# Reading a nanobody interface on an IPT/TIG domain, one swap at a time

The target is an IPT/TIG domain-containing protein from unclassified Streptomyces, and the binder is a nanobody.

Target, numbered sequentially from its first residue: MPASHPAGDARDTPCSHGTRTTHGPTHHYTYLAVPAVSSLNPSSGPALGGTAVTLTGSGLTYADEVRFGSVPVPFTAVSDTQIIAVAPAGVPGTVTVVVRTPAGTASGIPYQYVT

Starting nanobody, numbered the same way: DVQLVESGGGLVQAGGSLRVSCAASGRTSSIHTTGWFRQAPGKEREFVAAIFWIADYTYYADSVKGRFTISRDSAKNTVYLQMNSLKPEDTAVYYCAADTRKGRGAADHEEFYDYWGQGTQVTVSS

Folding the sequences together gives this model.
Amino acid sequence: MPASHPAGDARDTPCSHGTRTTHGPTHHYTYLAVPAVSSLNPSSGPALGGTAVTLTGSGLTYADEVRFGSVPVPFTAVSDTQIIAVAPAGVPGTVTVVVRTPAGTASGIPYQYVT
Amino acid sequence: DVQLVESGGGLVQAGGSLRVSCAASGRTSSIHTTGWFRQAPGKEREFVAAIFWIADYTYYADSVKGRFTISRDSAKNTVYLQMNSLKPEDTAVYYCAADTRKGRGAADHEEFYDYWGQGTQVTVSS
């Protein structure tokens, strides 16, 4: 049998997906999948804000914050792979969009504010 | 607190249409997402559709995509599920649910909804 190789104190990755339920607690030392965001759609929008932006990635089930630059925004995770967020008002230029879960913060991805 | 009341269920022939409603009252400004779930006899409750209130973004289970439409009337605090091309497999008790705790988790997971209606029966006959 292949041996599991857990890093730290976590056992094999718990399943928190809807087709198979595990009772991963809300405790941070229970292993959860590390979040990642691979794309934004759209990846730009008006500086006035209000654009609904789809974030596609993995490990998003328990997302608890989405930020455009330094600004937390309204959002909903729709599944483990998709978040819908509403871009806030900003200034023209590029900001980094990040997602936080109890398992950590996904690497940032650029969003462009246009005039 | 939030109260949810479903209505509009009934008996319909296969291929027919039905609209169910979810009227919200109480602290409705706290609602972020409304979801529809359904439970057929002997089966686990399953996700059907959700609407994110601030953007009116909609999301559907694959089994109902193209046949069901979720929508919201913000003036009435009411969410609708228009069900077209109904099949006997759609027979279930349909529940609406509200998520009022921002950032709790994915909308297709029933455990993240904190308020539930009592359900409305939809029966699709062949």

Everything here, structures and outcomes alike, is computed, and no laboratory measurement stands behind any claim about binding.

## The CDR3 strand

Q: The starting design is the first parent sequence. A mutant combines three swaps: tyrosine 57 to threonine in CDR2, and glycine 105 to threonine and alanine 106 to threonine in CDR3. How does it fare?

A: It underperforms in silico, so the parent stays. Binder Tyr57 lies against target Ile84, and Thr57 still does. Thr105 gains backbone hydrogen bonds to target Thr76 and Ala77, while the side chain of Thr106 bonds to the backbone of Thr61. In exchange, neighboring Asp108 loses its backbone pairing with target Val78. One possible reason is that bulkier residues disturb a closely fitted strand, but the three swaps cannot be separated.

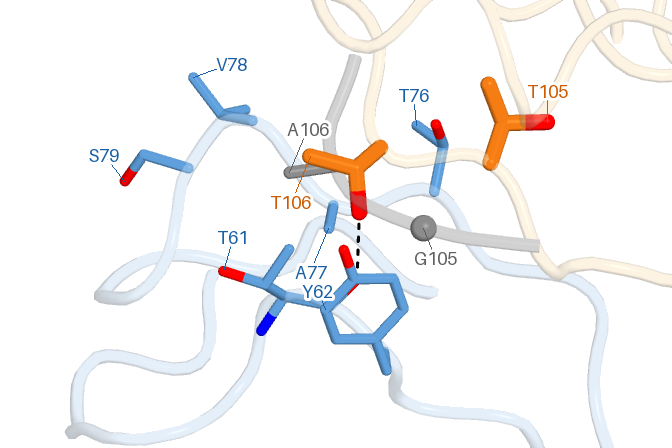
Close-up of glycine 105 to threonine and alanine 106 to threonine, with the old side chains gray, the new ones orange and target residues, including Thr61, Thr76 and Ala77, blue. In every panel, a dashed line is a polar contact in that particular model; the text goes by what most predictions agree on, which may be fewer bonds.

Q: Lysine 102 to threonine is a single swap near the start of CDR3. What does trading a long, charged side chain for a short, neutral one do?

A: On this parent, the mutant underperforms in silico and is set aside. Both Lys102 and Thr102 merely graze target Phe75, so the contacts do not explain the drop.

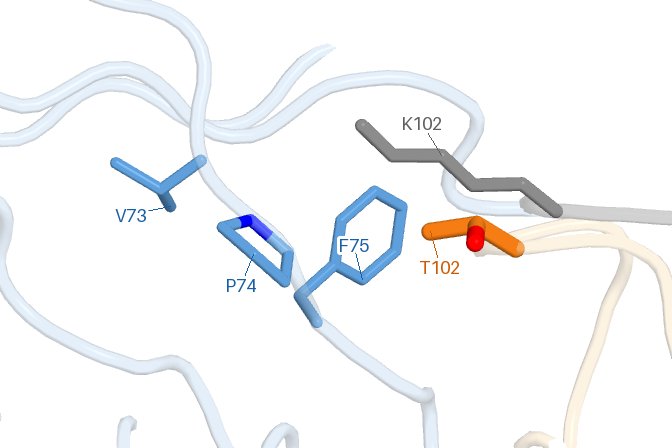
Close-up of lysine 102 to threonine beside target residues Val73, Pro74 and Phe75.

Q: Now three CDR3 swaps arrive together: arginine 104 to tyrosine, alanine 106 to proline and phenylalanine 112 to tryptophan. Can the loop take them?

A: This mutant underperforms in silico by a wide margin, and the parent is kept. In the parent, Ala106 pairs backbone to backbone with target Thr61 and rests on Thr61, Ala77 and Ser79. Phe112 covers Thr61 and Tyr62, while Arg104 only skims Tyr62 and Ala63. The model finds no trustworthy placement for the mutant, so its new contacts cannot be read. Proline's rigid ring may disrupt the paired strand, though the other swaps could share the blame.

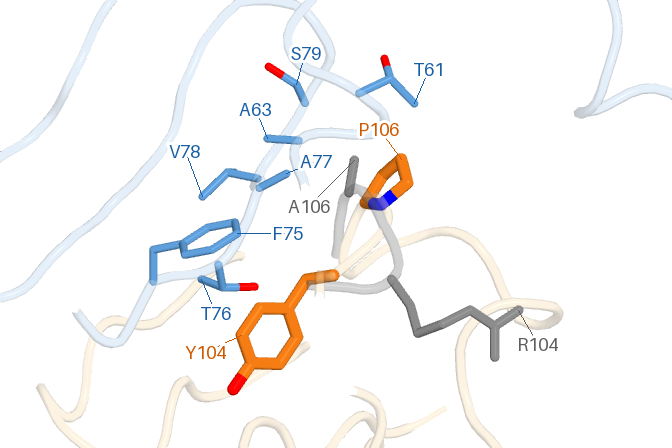
Close-up of arginine 104 to tyrosine and alanine 106 to proline, with target residues including Thr61, Ala77 and Val78.

## Where CDR2 meets CDR3

Q: Phenylalanine 52 to isoleucine changes CDR2, while lysine 102 to threonine and histidine 109 to leucine change CDR3. What happens when they are combined?

A: The mutant outperforms the parent in silico, and all three swaps carry forward. Phe52 spreads over target Pro74, Phe75, Thr76 and Ile84; Ile52 presses against Thr76, Val78 and Ile84 instead. The whole predicted pose shifts. Leu109 has only glancing contacts where His109 rested on Thr61, Thr102 has no lasting one, and Glu111 gains a hydrogen bond to Tyr62. Compact, greasy Ile52 plausibly suits its nonpolar neighbors, but the credit belongs to the set.

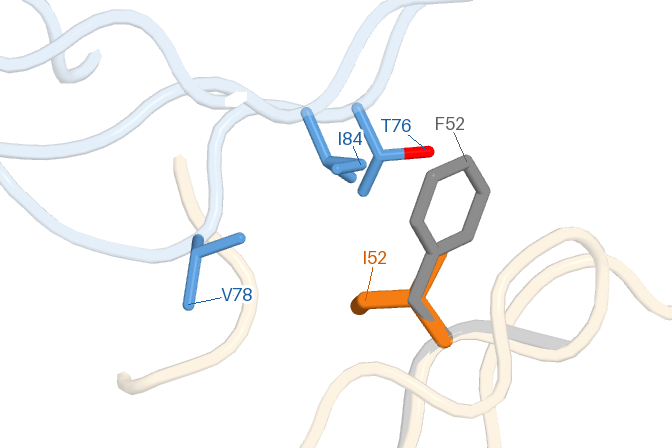
Close-up of phenylalanine 52 to isoleucine near target residues Thr76, Val78 and Ile84, with the old binder laid onto the new pose.

Q: Starting from that new parent sequence, a mutant takes threonine 33 to alanine in CDR1, isoleucine 52 to lysine in CDR2 and glutamate 111 to serine in CDR3. Does the interface tolerate this?

A: It underperforms in silico, and heavily; nothing is carried forward. The parent's Ile52 sits on Thr76, Val78 and Ile84, Glu111 both bonds to and rests on Tyr62, and Thr33 just brushes Thr76. With the swaps in place, no reliable pose emerges. Placing lysine's charge beside Val78 and Ile84 is a likely problem, though not an isolated one.

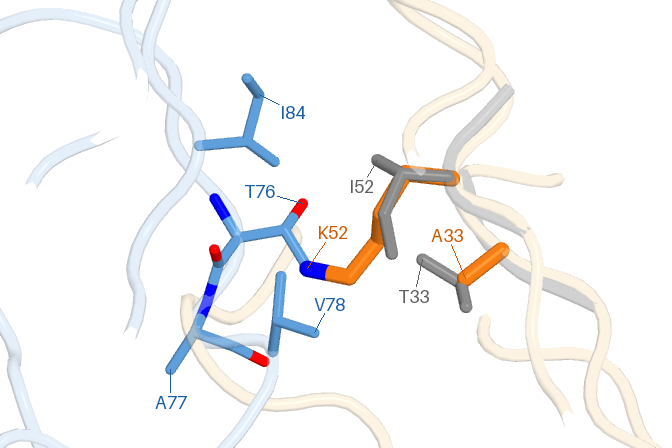
Close-up of threonine 33 to alanine and isoleucine 52 to lysine near target residues Thr76, Val78 and Ile84, with the mutant laid onto the parent's pose.

Q: Consider tyrosine 59 to arginine in CDR2 together with alanine 106 to glycine and alanine 107 to glycine in CDR3. What becomes of the strand?

A: Far behind its parent, this mutant underperforms in silico and is dropped. Tyr59 covers target Val78 and Ser79; Ala106 touches Thr61, Ala77 and Ser79; Ala107 pairs through its backbone with Ala77 and Val78 and also rests on Val78. The model cannot place the mutant with confidence. Two glycines remove small nonpolar side chains and add flexibility, which may loosen the strand, but arginine 59 is an equally open suspect.

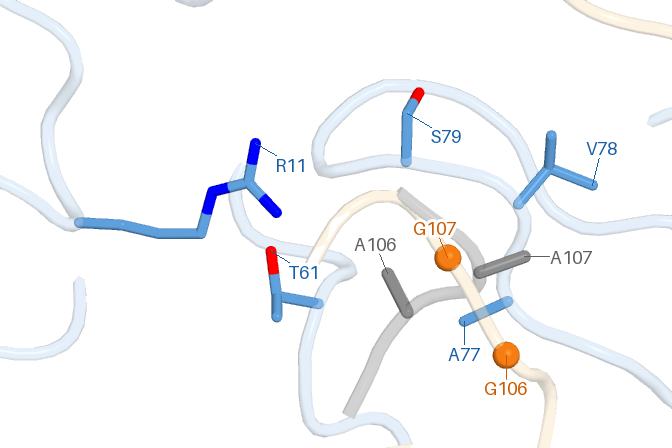
Close-up of alanine 106 to glycine and alanine 107 to glycine near target residues Thr61, Ala77, Val78 and Ser79, with the mutant laid onto the parent's pose.

Q: The next mutant puts charge into CDR2 with isoleucine 52 to aspartate and tyrosine 57 to arginine, and changes CDR3 with glycine 105 to asparagine. How does the surface respond?

A: There is a large drop: the mutant underperforms in silico, leaving the parent unchanged. Ile52 had rested on Thr76, Val78 and Ile84, and Tyr57 on Val78 and Ile84 with a hydrogen bond to Gln82. Gly105 made only light contact. No dependable pose survives. Charged side chains probably fit badly against Val78 and Ile84, although the bundle does not show which swap matters most.

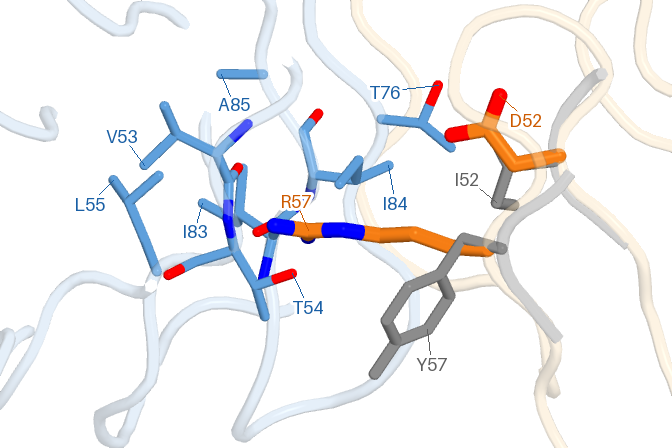
Close-up of isoleucine 52 to aspartate and tyrosine 57 to arginine near target residues including Thr76 and Ile84, with the mutant laid onto the parent's pose.

## The CDR2 loop and its flanks

Q: Tryptophan 53 to arginine is a lone swap in CDR2. What can it do?

A: The mutant outperforms in silico, and Arg53 joins the parent sequence. Neither Trp53 nor Arg53 holds a steady target contact. Elsewhere, Ile54 gains contact with Phe75 and Ile84 and Phe112 gains Tyr62, while Glu111 loses its bond to Tyr62 and Ala106 its contact with Ala77. Arginine is generally more at ease in water than tryptophan, which may help, but the contacts do not settle the cause.

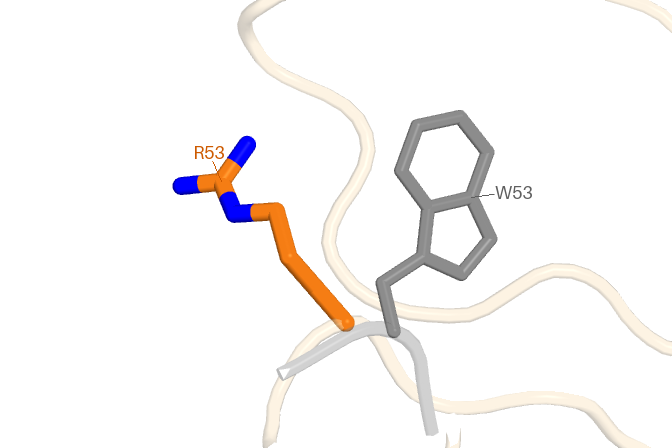
Close-up of tryptophan 53 to arginine, where no target residue is close enough to be drawn.

Q: Here CDR2 takes isoleucine 54 to valine and tyrosine 57 to isoleucine, and CDR3 takes phenylalanine 112 to tryptophan. Is one nonpolar residue as good as another?

A: Not in this combination: the mutant underperforms in silico by a large margin, and the parent remains. Ile54 reaches Phe75, Ile84 and Val86; Tyr57 covers Val78 and Ile84 and bonds to Gln82; Phe112 lies on Tyr62. The mutant's pose is too uncertain to interpret. Losing the flat ring at position 57 may hurt, but so may either other swap.

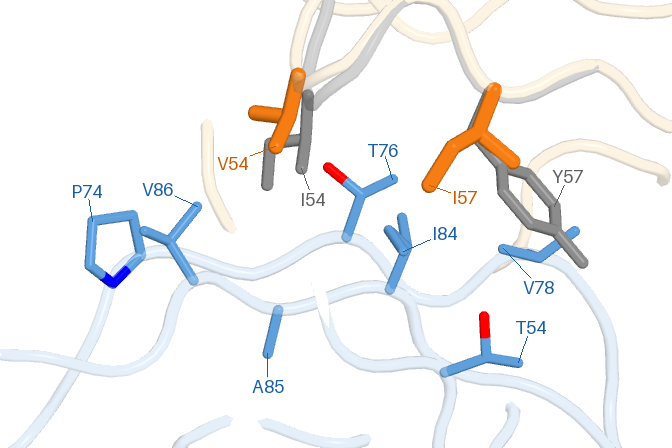
Close-up of isoleucine 54 to valine and tyrosine 57 to isoleucine near target residues including Val78, Ile84 and Val86, with the mutant laid onto the parent's pose.

Q: Two CDR1 swaps, histidine 32 to glutamine and threonine 33 to valine, accompany tyrosine 57 to phenylalanine in CDR2. The last removes only a hydroxyl. Does it matter?

A: Together the three swaps yield a mutant that outperforms in silico, and all are carried forward. Phe57 keeps Tyr57's contact with Val78 and Ile84 but gives up the hydrogen bond to Gln82. Residue 32 has no steady contact before or after, and residue 33 only brushes Thr76 either way. Phenylalanine may suit this nonpolar patch by avoiding a buried hydroxyl, but the gain cannot be assigned to it alone.

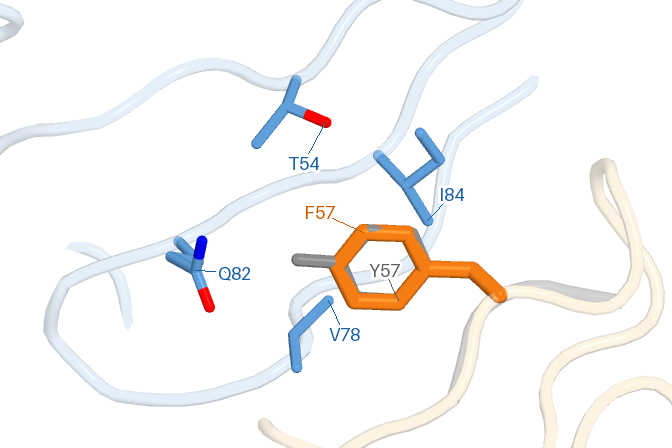
Close-up of tyrosine 57 to phenylalanine near target residues Val78, Gln82 and Ile84.

Q: Alanine 55 to methionine, again in CDR2, is a single swap that adds reach. Does more contact help?

A: The larger side chain underperforms in silico, so alanine stays. Ala55 barely meets target Ala52, whereas Met55 rests firmly on it, yet the whole pose shifts. The extra bulk perhaps costs more in overall fit than it earns locally.

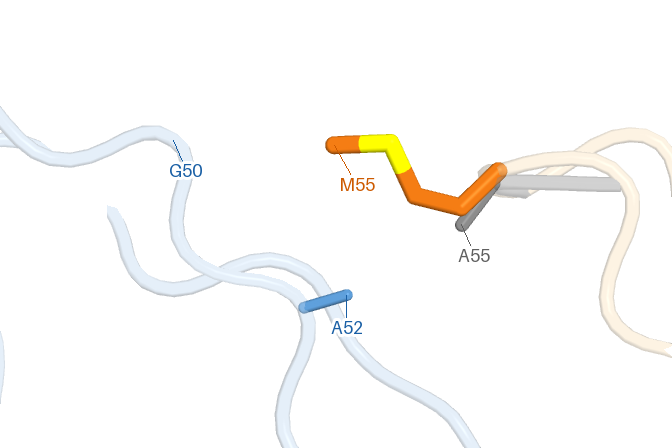
Close-up of alanine 55 to methionine near target residues Gly50 and Ala52, with the old binder laid onto the new pose.

Q: Valine 33 to alanine in CDR1 joins two CDR2 reversions, isoleucine 52 to phenylalanine and phenylalanine 57 to tyrosine. What do the older residues bring back?

A: They bring back a hydrogen bond, but the mutant underperforms in silico by a wide margin and is not adopted. Tyr57 regains Gln82 and keeps Val78 and Ile84. Phe52 holds Thr76 and Val78 but loses Ile84, Ala33 loses its light touch on Thr76, and Phe112 comes away from Tyr62. Phenylalanine's larger ring may fit less well at position 52, though the swaps remain entangled.

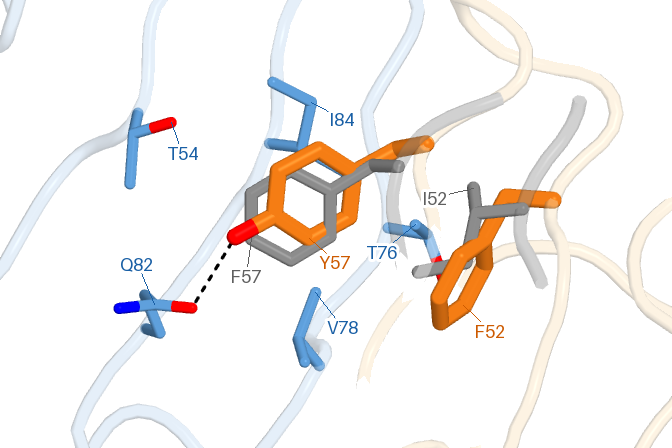
Close-up of isoleucine 52 to phenylalanine and phenylalanine 57 to tyrosine near target residues Thr76, Val78, Gln82 and Ile84.

## CDR3 in detail, with CDR2 beside it

Q: Alanine 107 to glycine removes a single methyl group from CDR3. Is that enough to notice?

A: Yes. The mutant underperforms in silico, and Ala107 is retained. Both residues pair through the backbone with Ala77 and Val78, but only alanine also rests on Val78. Since this swap stands alone, the loss of that small nonpolar contact is a reasonable explanation, along with glycine's added flexibility.

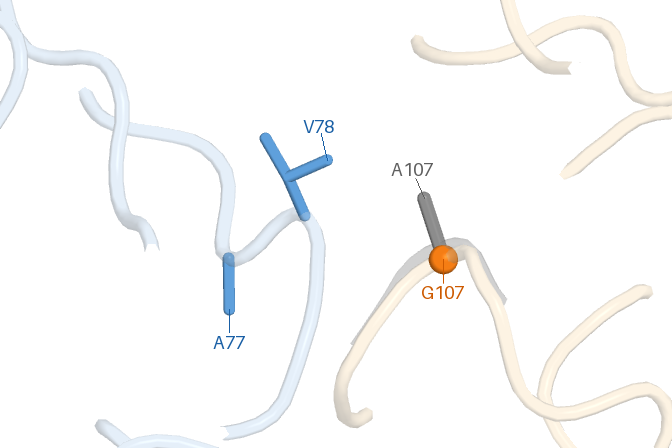
Close-up of alanine 107 to glycine near target residues Ala77 and Val78.

Q: Suppose CDR2 takes isoleucine 52 to leucine and phenylalanine 57 to leucine, while CDR3 takes glycine 103 to tryptophan. Is greasiness sufficient?

A: Apparently not here: the mutant underperforms in silico by a great deal, and the parent holds. Ile52 touches Thr76, Val78 and Ile84, Phe57 covers Val78 and Ile84, and Gly103 skims Ala63, Asp64 and Phe75. No credible pose is returned. Shape may matter as much as polarity, and tryptophan may be too large for glycine's place, but the bundle leaves both ideas untested.

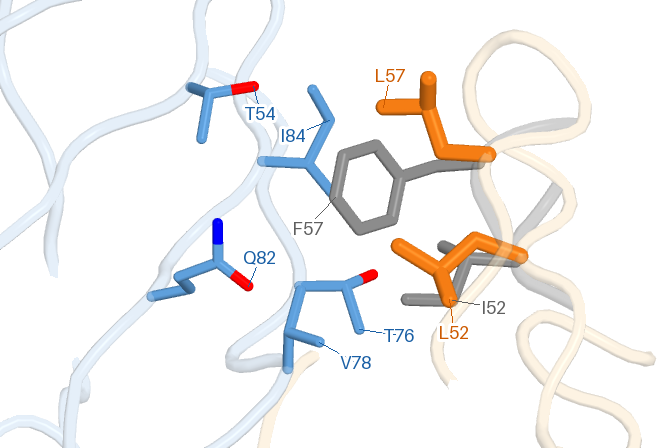
Close-up of isoleucine 52 to leucine and phenylalanine 57 to leucine near target residues Thr76, Val78 and Ile84, with the mutant laid onto the parent's pose.

Q: Three CDR3 swaps follow: arginine 104 to phenylalanine, leucine 109 to tyrosine and glutamate 111 to glutamine. Do added rings help?

A: This mutant underperforms in silico and goes no further. Arg104 grazes Tyr62, while Phe104 grazes Asp64 instead. Tyr109 rests on Thr61, which Leu109 only brushed, and Gln111 loses Glu111's faint touch on Tyr62. These small changes do not clearly explain the result.

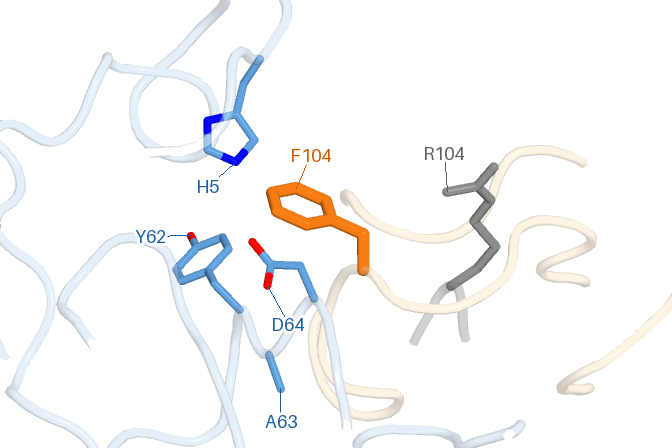
Close-up of arginine 104 to phenylalanine near target residues including Tyr62, Ala63 and Asp64.

Q: Glycine 103 to phenylalanine, glycine 105 to threonine and leucine 109 to isoleucine fill out CDR3. What do they build?

A: They build many contacts, yet the mutant underperforms in silico by a large margin, and the parent is unchanged. Phe103 covers Asp64 and Phe75, Thr105 meets Tyr62, and Ile109 reaches Thr76 and Val78. New backbone bonds appear too, but the pose shifts: Ile52 and Tyr59 both lose Val78, and Tyr59 also leaves Ser79. Bulk in place of two glycines may push the loop out of position.

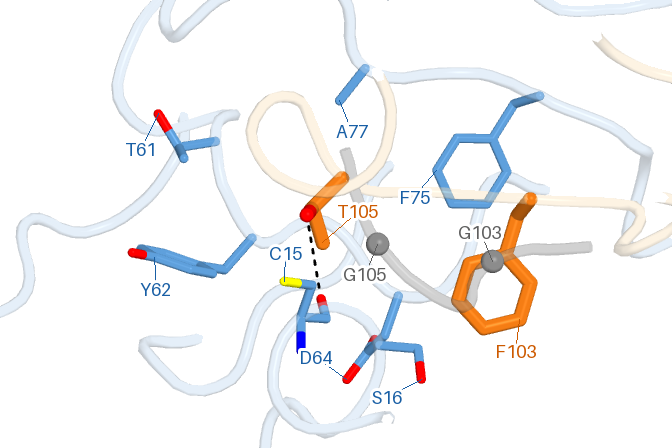
Close-up of glycine 103 to phenylalanine and glycine 105 to threonine near target residues including Tyr62, Asp64 and Phe75, with the old binder laid onto the new pose.

## The whole interface

The best design overall is therefore the parent sequence that emerged from the CDR1 and Phe57 mutant. It carries Gln32, Val33, Ile52, Arg53, Phe57, Thr102 and Leu109, and it far outperforms the starting design in silico.

Final nanobody: DVQLVESGGGLVQAGGSLRVSCAASGRTSSIQVTGWFRQAPGKEREFVAAIIRIADFTYYADSVKGRFTISRDSAKNTVYLQMNSLKPEDTAVYYCAADTRTGRGAADLEEFYDYWGQGTQVTVSS

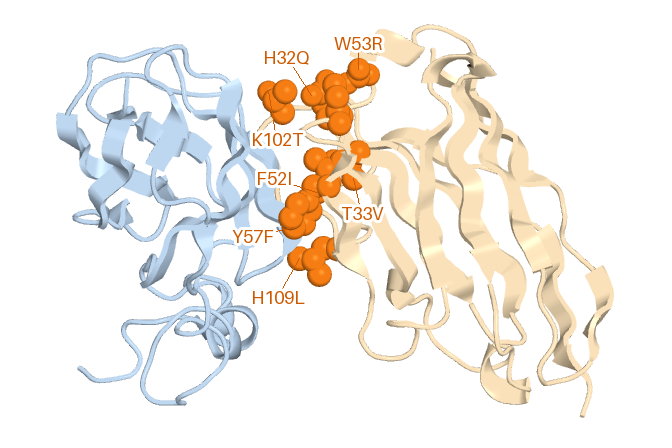
The whole final complex, with the target pale blue, the binder pale orange and the side chains that differ from the start shown as orange spheres.

## What this target wants from a binder

The predictions favor a nonpolar CDR2 face against target Thr76, Val78 and Ile84. Position 52 does best as isoleucine: mutants with lysine, aspartate, phenylalanine or leucine there all fall far behind, though always alongside other swaps. Position 57 appears to want an aromatic ring, and phenylalanine serves without the bond to Gln82. Ile54 and Tyr59 complete this face, and the mutants that alter them fare badly, again in bundles.

In CDR3, the predictions favor a strand that pairs through its backbone with Thr61, Ala77 and Val78. Small side chains suit it. Ala107 has the clearest support, because glycine alone is worse; at Ala106, threonine, proline and glycine appear only in losing bundles. Keeping Gly103 and Gly105 looks prudent, as does keeping Phe112 over Tyr62.

Away from direct contact, arginine is favored over tryptophan at position 53, and alanine over methionine at 55, each tested alone. Threonine 102 depends on context: it loses by itself but belongs to a winning set.

What to avoid, then, is charge against Val78 and Ile84, and bulk in the tight CDR3 strand. Nor should contacts simply be counted, since several mutants gain them and still lose ground in the predictions.